The target is the cell shape-determining protein MreC from an Actinomycetes bacterium.

Target sequence: MRENQGLTFAPGIPSVAAEVVAASPGNFEDTIAINRGTKDGVSIGMPVVSGEGVIGRISGVARSRSTIRLITDPDSGIGVRFSLTNTFAVAQGRSGSNLMRVDFVAPDTTVKKGELIVTSGLQNAAYPSGLPVGKVASIDRSVANLDQTIYATPLVDLRRIEFVRVLLWTGTGSAG

Starting binder sequence: SNEERRYRRALTIIAMLLLERQGKLNAERIAEVAKEATERLMKLPGRATQKSVVEAVDLVAAQ

Co-folded model of the target and the binder:
Amino acid sequence: MRENQGLTFAPGIPSVAAEVVAASPGNFEDTIAINRGTKDGVSIGMPVVSGEGVIGRISGVARSRSTIRLITDPDSGIGVRFSLTNTFAVAQGRSGSNLMRVDFVAPDTTVKKGELIVTSGLQNAAYPSGLPVGKVASIDRSVANLDQTIYATPLVDLRRIEFVRVLLWTGTGSAG
Amino acid sequence: SNEERRYRRALTIIAMLLLERQGKLNAERIAEVAKEATERLMKLPGRATQKSVVEAVDLVAAQ
């Protein structure tokens, strides 16, 4: 809690504080519910962060409550870049896993275990640029295809989220 | 299928990022090129790589 107050990831972007009211760690879906909804300015697609980084996007809204699809959900896809090289990639959730698969990395890109990945800033359409997402956990290289497959862990412990901020990001709907 | 939609979305995201980095096209043209390149990639066997996405976007952008 205390550390989160000093780590505003997106200064100048309005946000709404929210409390987690339901989570289903035993289910196949990686979603949580929060106590903010349309009456609070929340809309589908808005990014959600916790004190350490991105946790997901709003996937459903009601007047007083919303659901968040977490970045580890298989239906989640997020454009990222590696903090050291600014190389673009896509992080995808995996069913039943605390890992994201980071795809479309050119095989000649230098990637280091423990390296931070951040949101890519794709014209501010889905996420603001530079929000912390995760760290590189492992790197698999396919010599036959000249590919890299990278796995990353989220920065936030998604099983222990109590409080979040919904970023009221105006560009989230433009990419469609 | 959900897997197909997920893959299509991922291809479109990476295509748009690559085109934006090139800095040669406006946003509307980037969206058009990324969508068409994605559909071409979806018809190929096997999983696309960043190199094959670059090749597809360059081909479509040259039209």

All structures and binding effects described here come from computation, and none has been measured.

The first candidate carries Leu11Lys and Glu20Asp in the binder's first helix, and the predicted effect is strongly negative. In the starting design, Leu11 packs against target Phe104, while Glu20 lies against target Leu122 and Gln123 and hydrogen bonds to the Gln123 backbone. The model cannot place the variant reliably. Lysine brings a charge to a hydrophobic contact, and aspartate may be too short to reach the backbone, so either could be responsible. The starting design remains the running best.

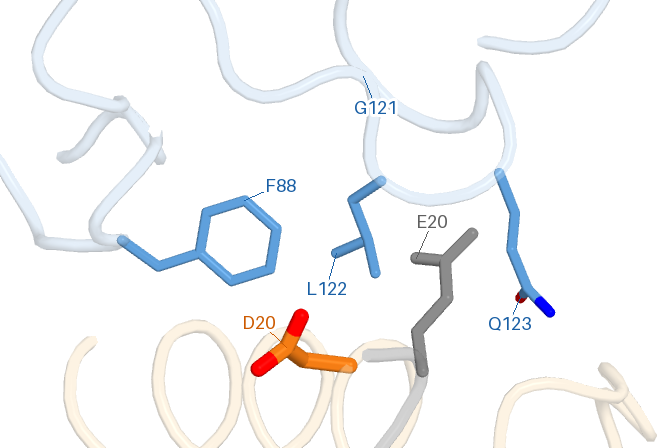
Glu20Asp, overlaid on the earlier pose near target Phe88, Leu122 and Gln123, with the old side chain gray, the new one orange and target residues blue. These views use one predicted model apiece and draw its polar contacts as dashes; the text counts only contacts that most of the models share.

Val53Ile and Ala56Met, both in the binder's third helix, are together computed to be favorable. Val53 has no lasting contact with the target, but isoleucine, one carbon larger, reaches target Phe104. Binder Thr49 also comes to rest against target Leu146. Position 56 stays clear of the target with either side chain, so the added nonpolar packing at 53 is the likelier explanation, though the two are not tested apart. Both mutations enter the running best.

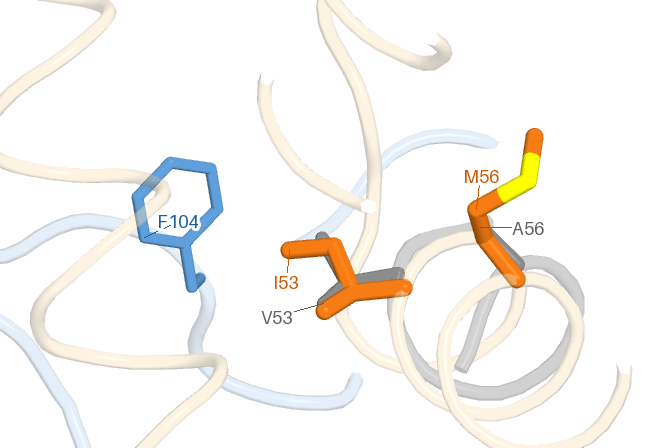
Val53Ile and Ala56Met, shown with target Phe104.

With Arg9Lys and Ile14Phe in the first helix, the binder is much less likely to bind, by the model. Arg9 lies against target Asp75 and hydrogen bonds to its backbone, and Ile14 covers a hydrophobic patch formed by target Phe88, Ala89, Val90 and Phe104. No dependable pose emerges for the variant. Lysine keeps the charge but lacks arginine's broad hydrogen-bonding group, which may matter here; the effect of the phenylalanine cannot be separated from it. Neither is kept.

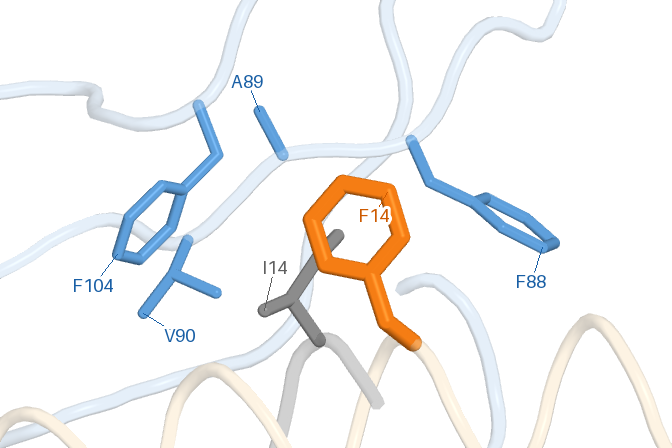
Ile14Phe, overlaid on the earlier pose beside target Phe88, Ala89, Val90 and Phe104.

The next candidate pairs Met16Leu in the first helix with Ala61Arg in the third, and the modelled interaction gets stronger. Met16 only grazes target Leu122 and Asn124, Leu16 only grazes Asn124, and position 61 is away from the target before and after. The mutated residues' own contacts therefore do not explain the gain. Elsewhere, binder Leu17 now meets target Gly79 and binder Gln50 meets target Phe104, suggesting slightly closer seating. This becomes the running best.

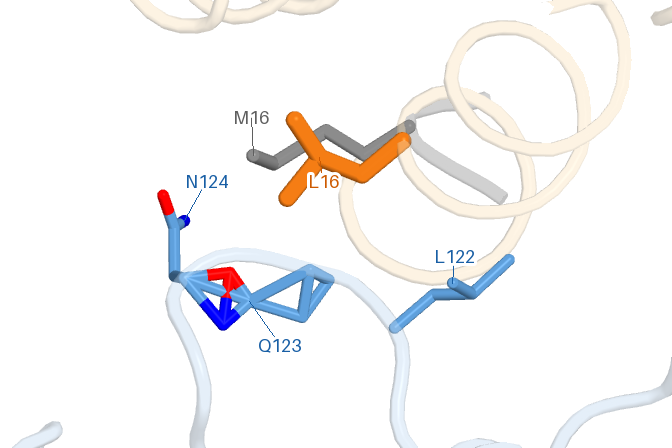
Met16Leu, shown with target Leu122, Gln123 and Asn124.

Arg9Lys combined with Ala10Lys is computed to be highly unfavorable. The mutations replace the binder arginine that bonds to the backbone of target Asp75 and the neighboring alanine that touches target Phe104, and the variant has no well-defined pose. Both candidates containing Arg9Lys have now fared badly, which casts suspicion on that mutation and leaves the lysine at 10 unresolved. The running best is unchanged.

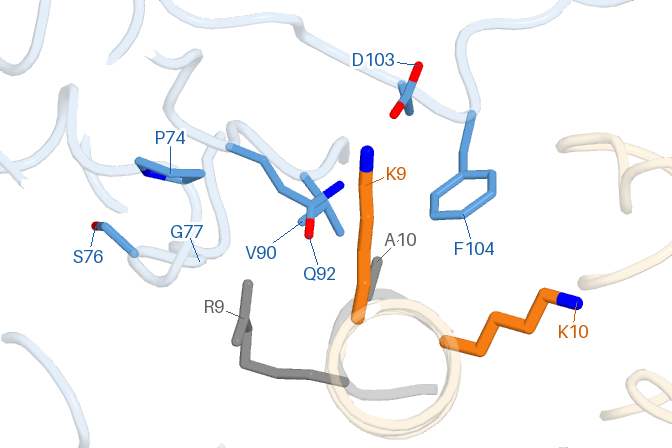
Arg9Lys and Ala10Lys, overlaid on the earlier pose near target Pro74, Gln92, Asp103 and Phe104.

For Ile14Phe with Leu17Met, the predicted effect is large and negative. These binder positions sit about a helical turn apart: Ile14 on the patch around target Val90, and Leu17 against target Gly79, Phe88, Ser120 and Leu122. The model finds no convincing placement. Both replacements are hydrophobic, so shape is a more plausible problem than polarity. Flexible methionine may fill the leucine site poorly, or the two may not fit side by side. Both are dropped.

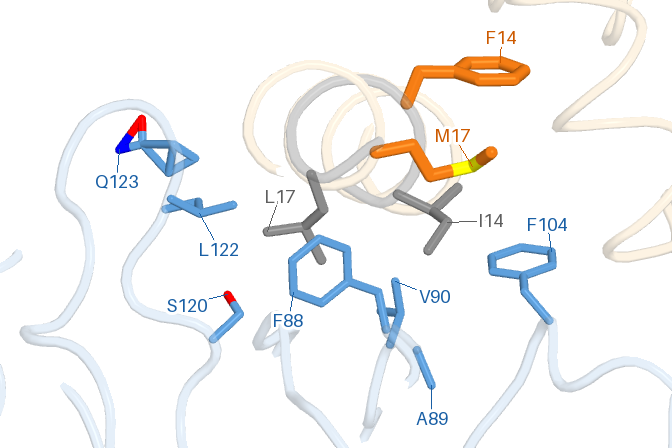
Ile14Phe and Leu17Met, overlaid on the earlier pose among target Phe88, Val90, Phe104 and Leu122.

A candidate with Arg6Ala, Ala10Ser and Thr49Ile has a far weaker modelled interaction. In the running best, binder Arg6 packs against target Pro74 and forms a salt bridge with Asp75, Ala10 touches target Phe104, and Thr49, in a binder loop, rests on target Leu146 and Asp147. The variant adopts a different pose, in which Ala6 and Ile49 make no lasting contact and Ser10 hydrogen bonds to target Gln123. That bond apparently cannot make up for the lost anchors, and none of the mutations is retained.

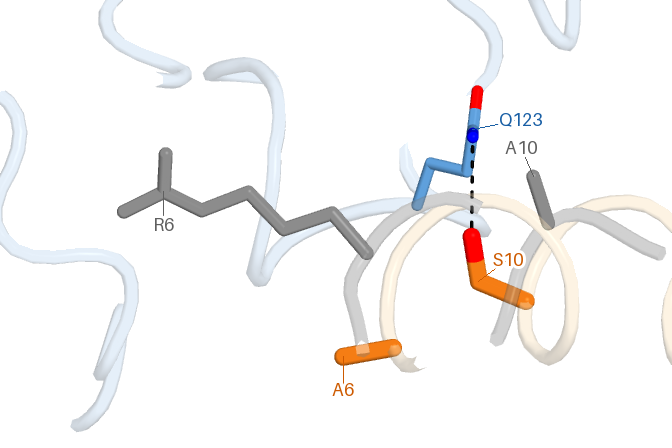
Arg6Ala and Ala10Ser near target Gln123, with the old binder overlaid on the new pose.

Ala10Lys, Ile14Phe and Ala27Pro together make the binder more likely to bind, by the model. Where Ala10 touches only target Phe104, Lys10 also lies along Val90 and Gln92, hydrogen bonds to Gln92 and forms a salt bridge with Asp103, although the like-charged target Arg101 is close. Phe14 covers the same patch as Ile14, with a larger, aromatic surface. Pro27, in the second helix, does not contact the target. Binder Glu20 gains a hydrogen bond to the backbone of target Asn124, while binder Leu17 leaves target Ser120 and binder Arg21 loses its bond to the backbone of target Asn86.

Lys10 and Phe14 each appeared in poorly predicted candidates, so their effects evidently depend on the accompanying mutations; here Arg9 and Leu17 are intact. No single mutation can take the credit, and all three join the running best.

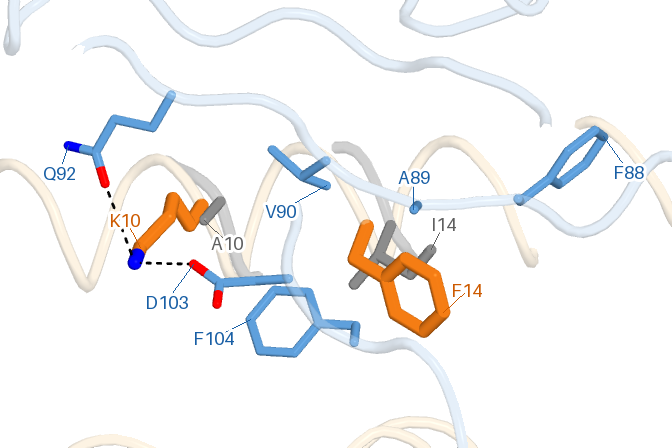
Ile14Phe and Ala10Lys, shown with target Phe88, Val90, Gln92, Asp103 and Phe104.

The combination of Phe14Leu, Leu16Gly and Thr49Asn is computed to be unfavorable. Leu14 still reaches target Phe88 and Phe104 but loses Ala89 and Val90. Gly16 gives up the leucine's contact with target Gln123 and merely brushes Leu122, and Asn49 rests on target Leu146 in place of Asp147. Binder Leu17 and Arg21 recover the contacts they had lost. Thinner coverage of the hydrophobic patch, along with glycine's tendency to loosen a helix, probably outweighs that recovery. The running best stands.

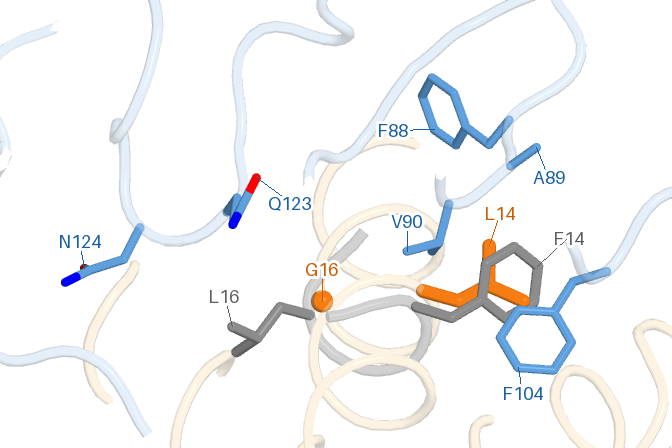
Phe14Leu and Leu16Gly, shown with target Phe88, Val90, Phe104 and Gln123.

Lys10Ala, Phe14Tyr and Arg21Pro have a sharply negative predicted effect. Alanine cannot make the lysine's bonds to target Gln92 and Asp103, tyrosine adds a hydroxyl at the hydrophobic patch, and proline replaces an arginine that lies against target Phe88. The binder's position becomes uncertain. Since earlier designs hold a pose with Ala10, the hydroxyl or a proline distortion of the first helix seems the likelier cause. The candidate is set aside.

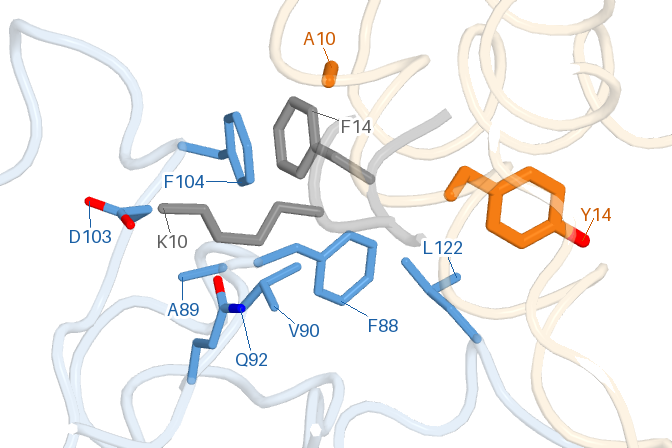
Phe14Tyr and Lys10Ala, shown with target Phe88, Val90, Gln92, Asp103 and Phe104.

With Lys10Arg and Phe14Ala, the modelled interaction gets much weaker. No reliable pose remains from which to read new contacts. Alanine is probably too small to cover target Phe88, Ala89, Val90 and Phe104 as the binder's ring does. Arginine preserves the charge that pairs with target Asp103, but its bulkier tip may fit poorly near target Arg101. Neither mutation is carried forward.

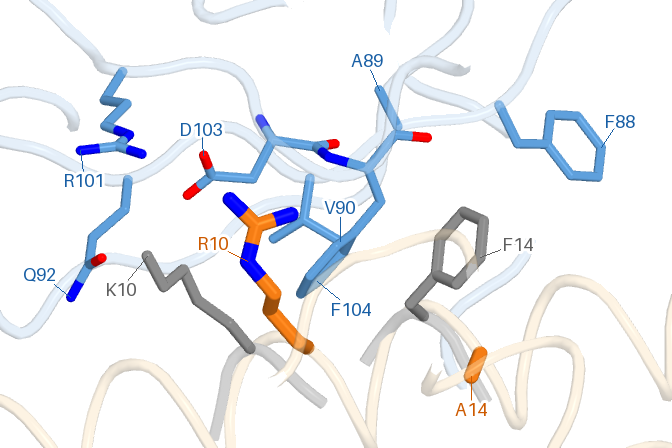
Lys10Arg and Phe14Ala, overlaid on the earlier pose near target Phe88, Val90, Arg101, Asp103 and Phe104.

Arg9Glu with Glu20Val leaves the binder far less likely to bind, by the model. Arg9 by now only skims target Asp75 and Gly77, but reversing its charge could repel that aspartate. Valine cannot reproduce the hydrogen bonds from binder Glu20 to the backbone of target Gln123 and Asn124, and it is less suited to a helix. The variant cannot be placed with confidence, and the running best keeps both original residues.

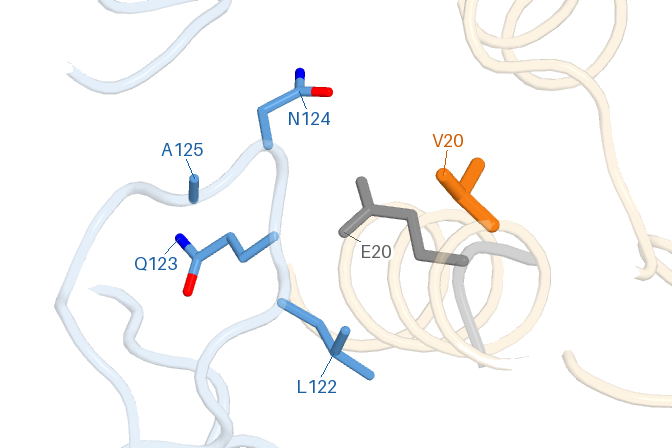
Glu20Val, overlaid on the earlier pose beside target Leu122, Gln123 and Asn124.

Ile13Val and Ile53Val each remove a single carbon, and the pair is computed to be strongly unfavorable. Binder Ile13 packs against target Gly77, Val90 and Gln123; in the variant the pose shifts and Val13 meets Phe88 instead. Val53 no longer reaches target Phe104, matching the starting design. Binder Lys10 also loses target Gln92, and binder Phe14 loses target Ala89. The full length of these isoleucines seems to help hold the binder in place, and both stay.

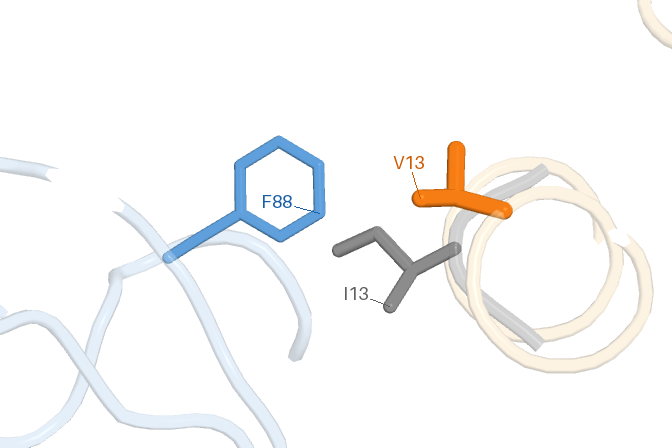
Ile13Val near target Phe88, with the old binder overlaid on the new pose.

The predicted effect of Arg5Met and Phe14Glu is severely negative. Methionine cannot form the salt bridge that binder Arg5 makes with target Asp75, and glutamate puts a charge where the ring covers target Phe88, Ala89, Val90 and Phe104. The model settles on no clear pose. Burying a carboxylate against nonpolar groups is costly and is probably the greater problem, though it is not tested alone. The running best is retained.

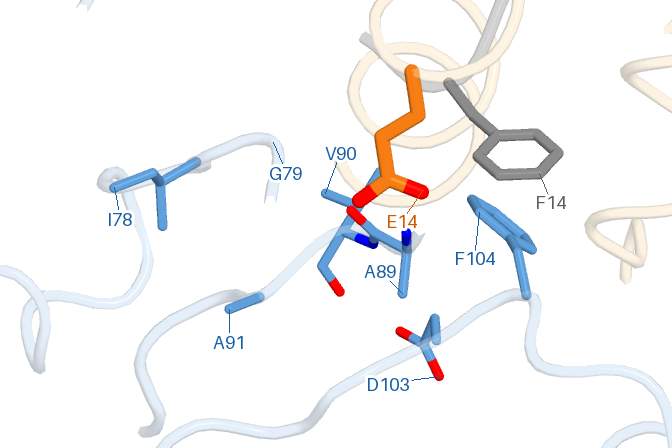
Phe14Glu, overlaid on the earlier pose near target Ala89, Val90, Asp103 and Phe104.

Lys10Glu, Leu16Asn and Glu20Lys leave the modelled interaction about the same. Glu10 still lies along target Val90, Gln92 and Phe104. It loses the hydrogen bond to Gln92 and swaps charge partners, pairing with target Arg101 while sitting near the like-charged Asp103. This suggests that the site can accept either charge. Asn16 makes no lasting contact, and Lys20 keeps target Leu122 but loses the backbone hydrogen bonds. Binder Ile13 and Leu17 also lose contact with target Gln123, and Leu17 with Leu122. The contacts do not explain why these losses cost so little. With no gain, the running best stays.

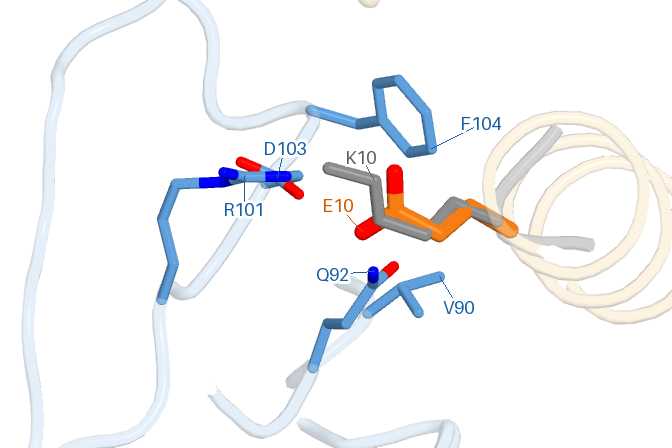
Lys10Glu, shown with target Val90, Gln92, Arg101, Asp103 and Phe104.

A candidate bearing Arg6His, Phe14Lys and Glu20Asn is much less likely to bind, by the model. Histidine is shorter than arginine and mostly uncharged, a poor substitute in the salt bridge to target Asp75. Asparagine may fall short of the backbone of target Gln123 and Asn124. Lysine brings a charge to the hydrophobic patch, and as with glutamate at 14, no trustworthy pose results. These mutations are discarded.

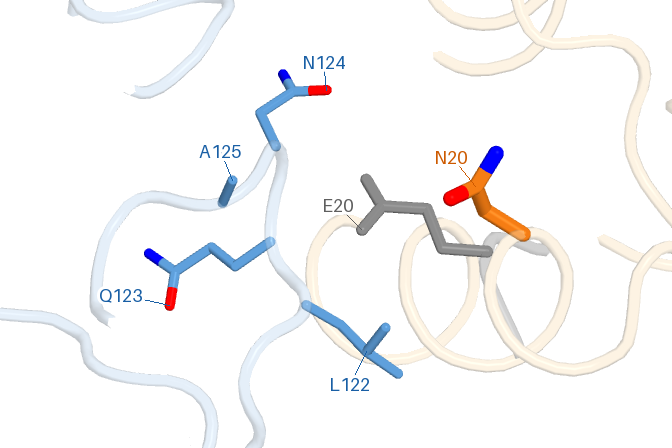
Glu20Asn, overlaid on the earlier pose beside target Leu122, Gln123 and Asn124.

The best design overall carries Ala10Lys, Ile14Phe, Met16Leu, Ala27Pro, Val53Ile, Ala56Met and Ala61Arg. It has a confidently modelled interface and is predicted to be far more likely to bind than the starting design.

Final binder sequence: SNEERRYRRKLTIFALLLLERQGKLNPERIAEVAKEATERLMKLPGRATQKSIVEMVDLVRAQ

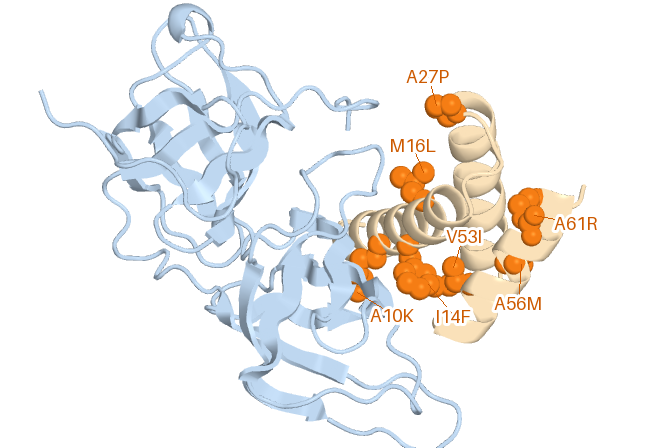
The whole final complex, with the target pale blue, the binder pale orange and side chains that differ from the start as orange spheres.

The predictions favor a binder whose first helix lays large nonpolar side chains across the target's strands and adjoining loops. Binder Phe14 covers target Phe88, Ala89, Val90 and Phe104, with isoleucine also workable, and is flanked by Ile13 and Leu17. Binder Leu11 and Ile53 add packing around target Phe104. At binder position 10, a long side chain can lie along target Val90 and Gln92 and end in a charge, either lysine for target Asp103 or glutamate for target Arg101.

At the edges, the predictions favor arginines at binder positions 5, 6 and 9 near target Asp75. Glutamate at 20 suits the backbone of target Gln123 and Asn124, although one candidate tolerates lysine there. They disfavor small, polar or charged residues at 14, shortening the isoleucines at 13 and 53, and probably glycine or proline in the first helix. Because every candidate changes several residues at once, these preferences are inferences from combinations.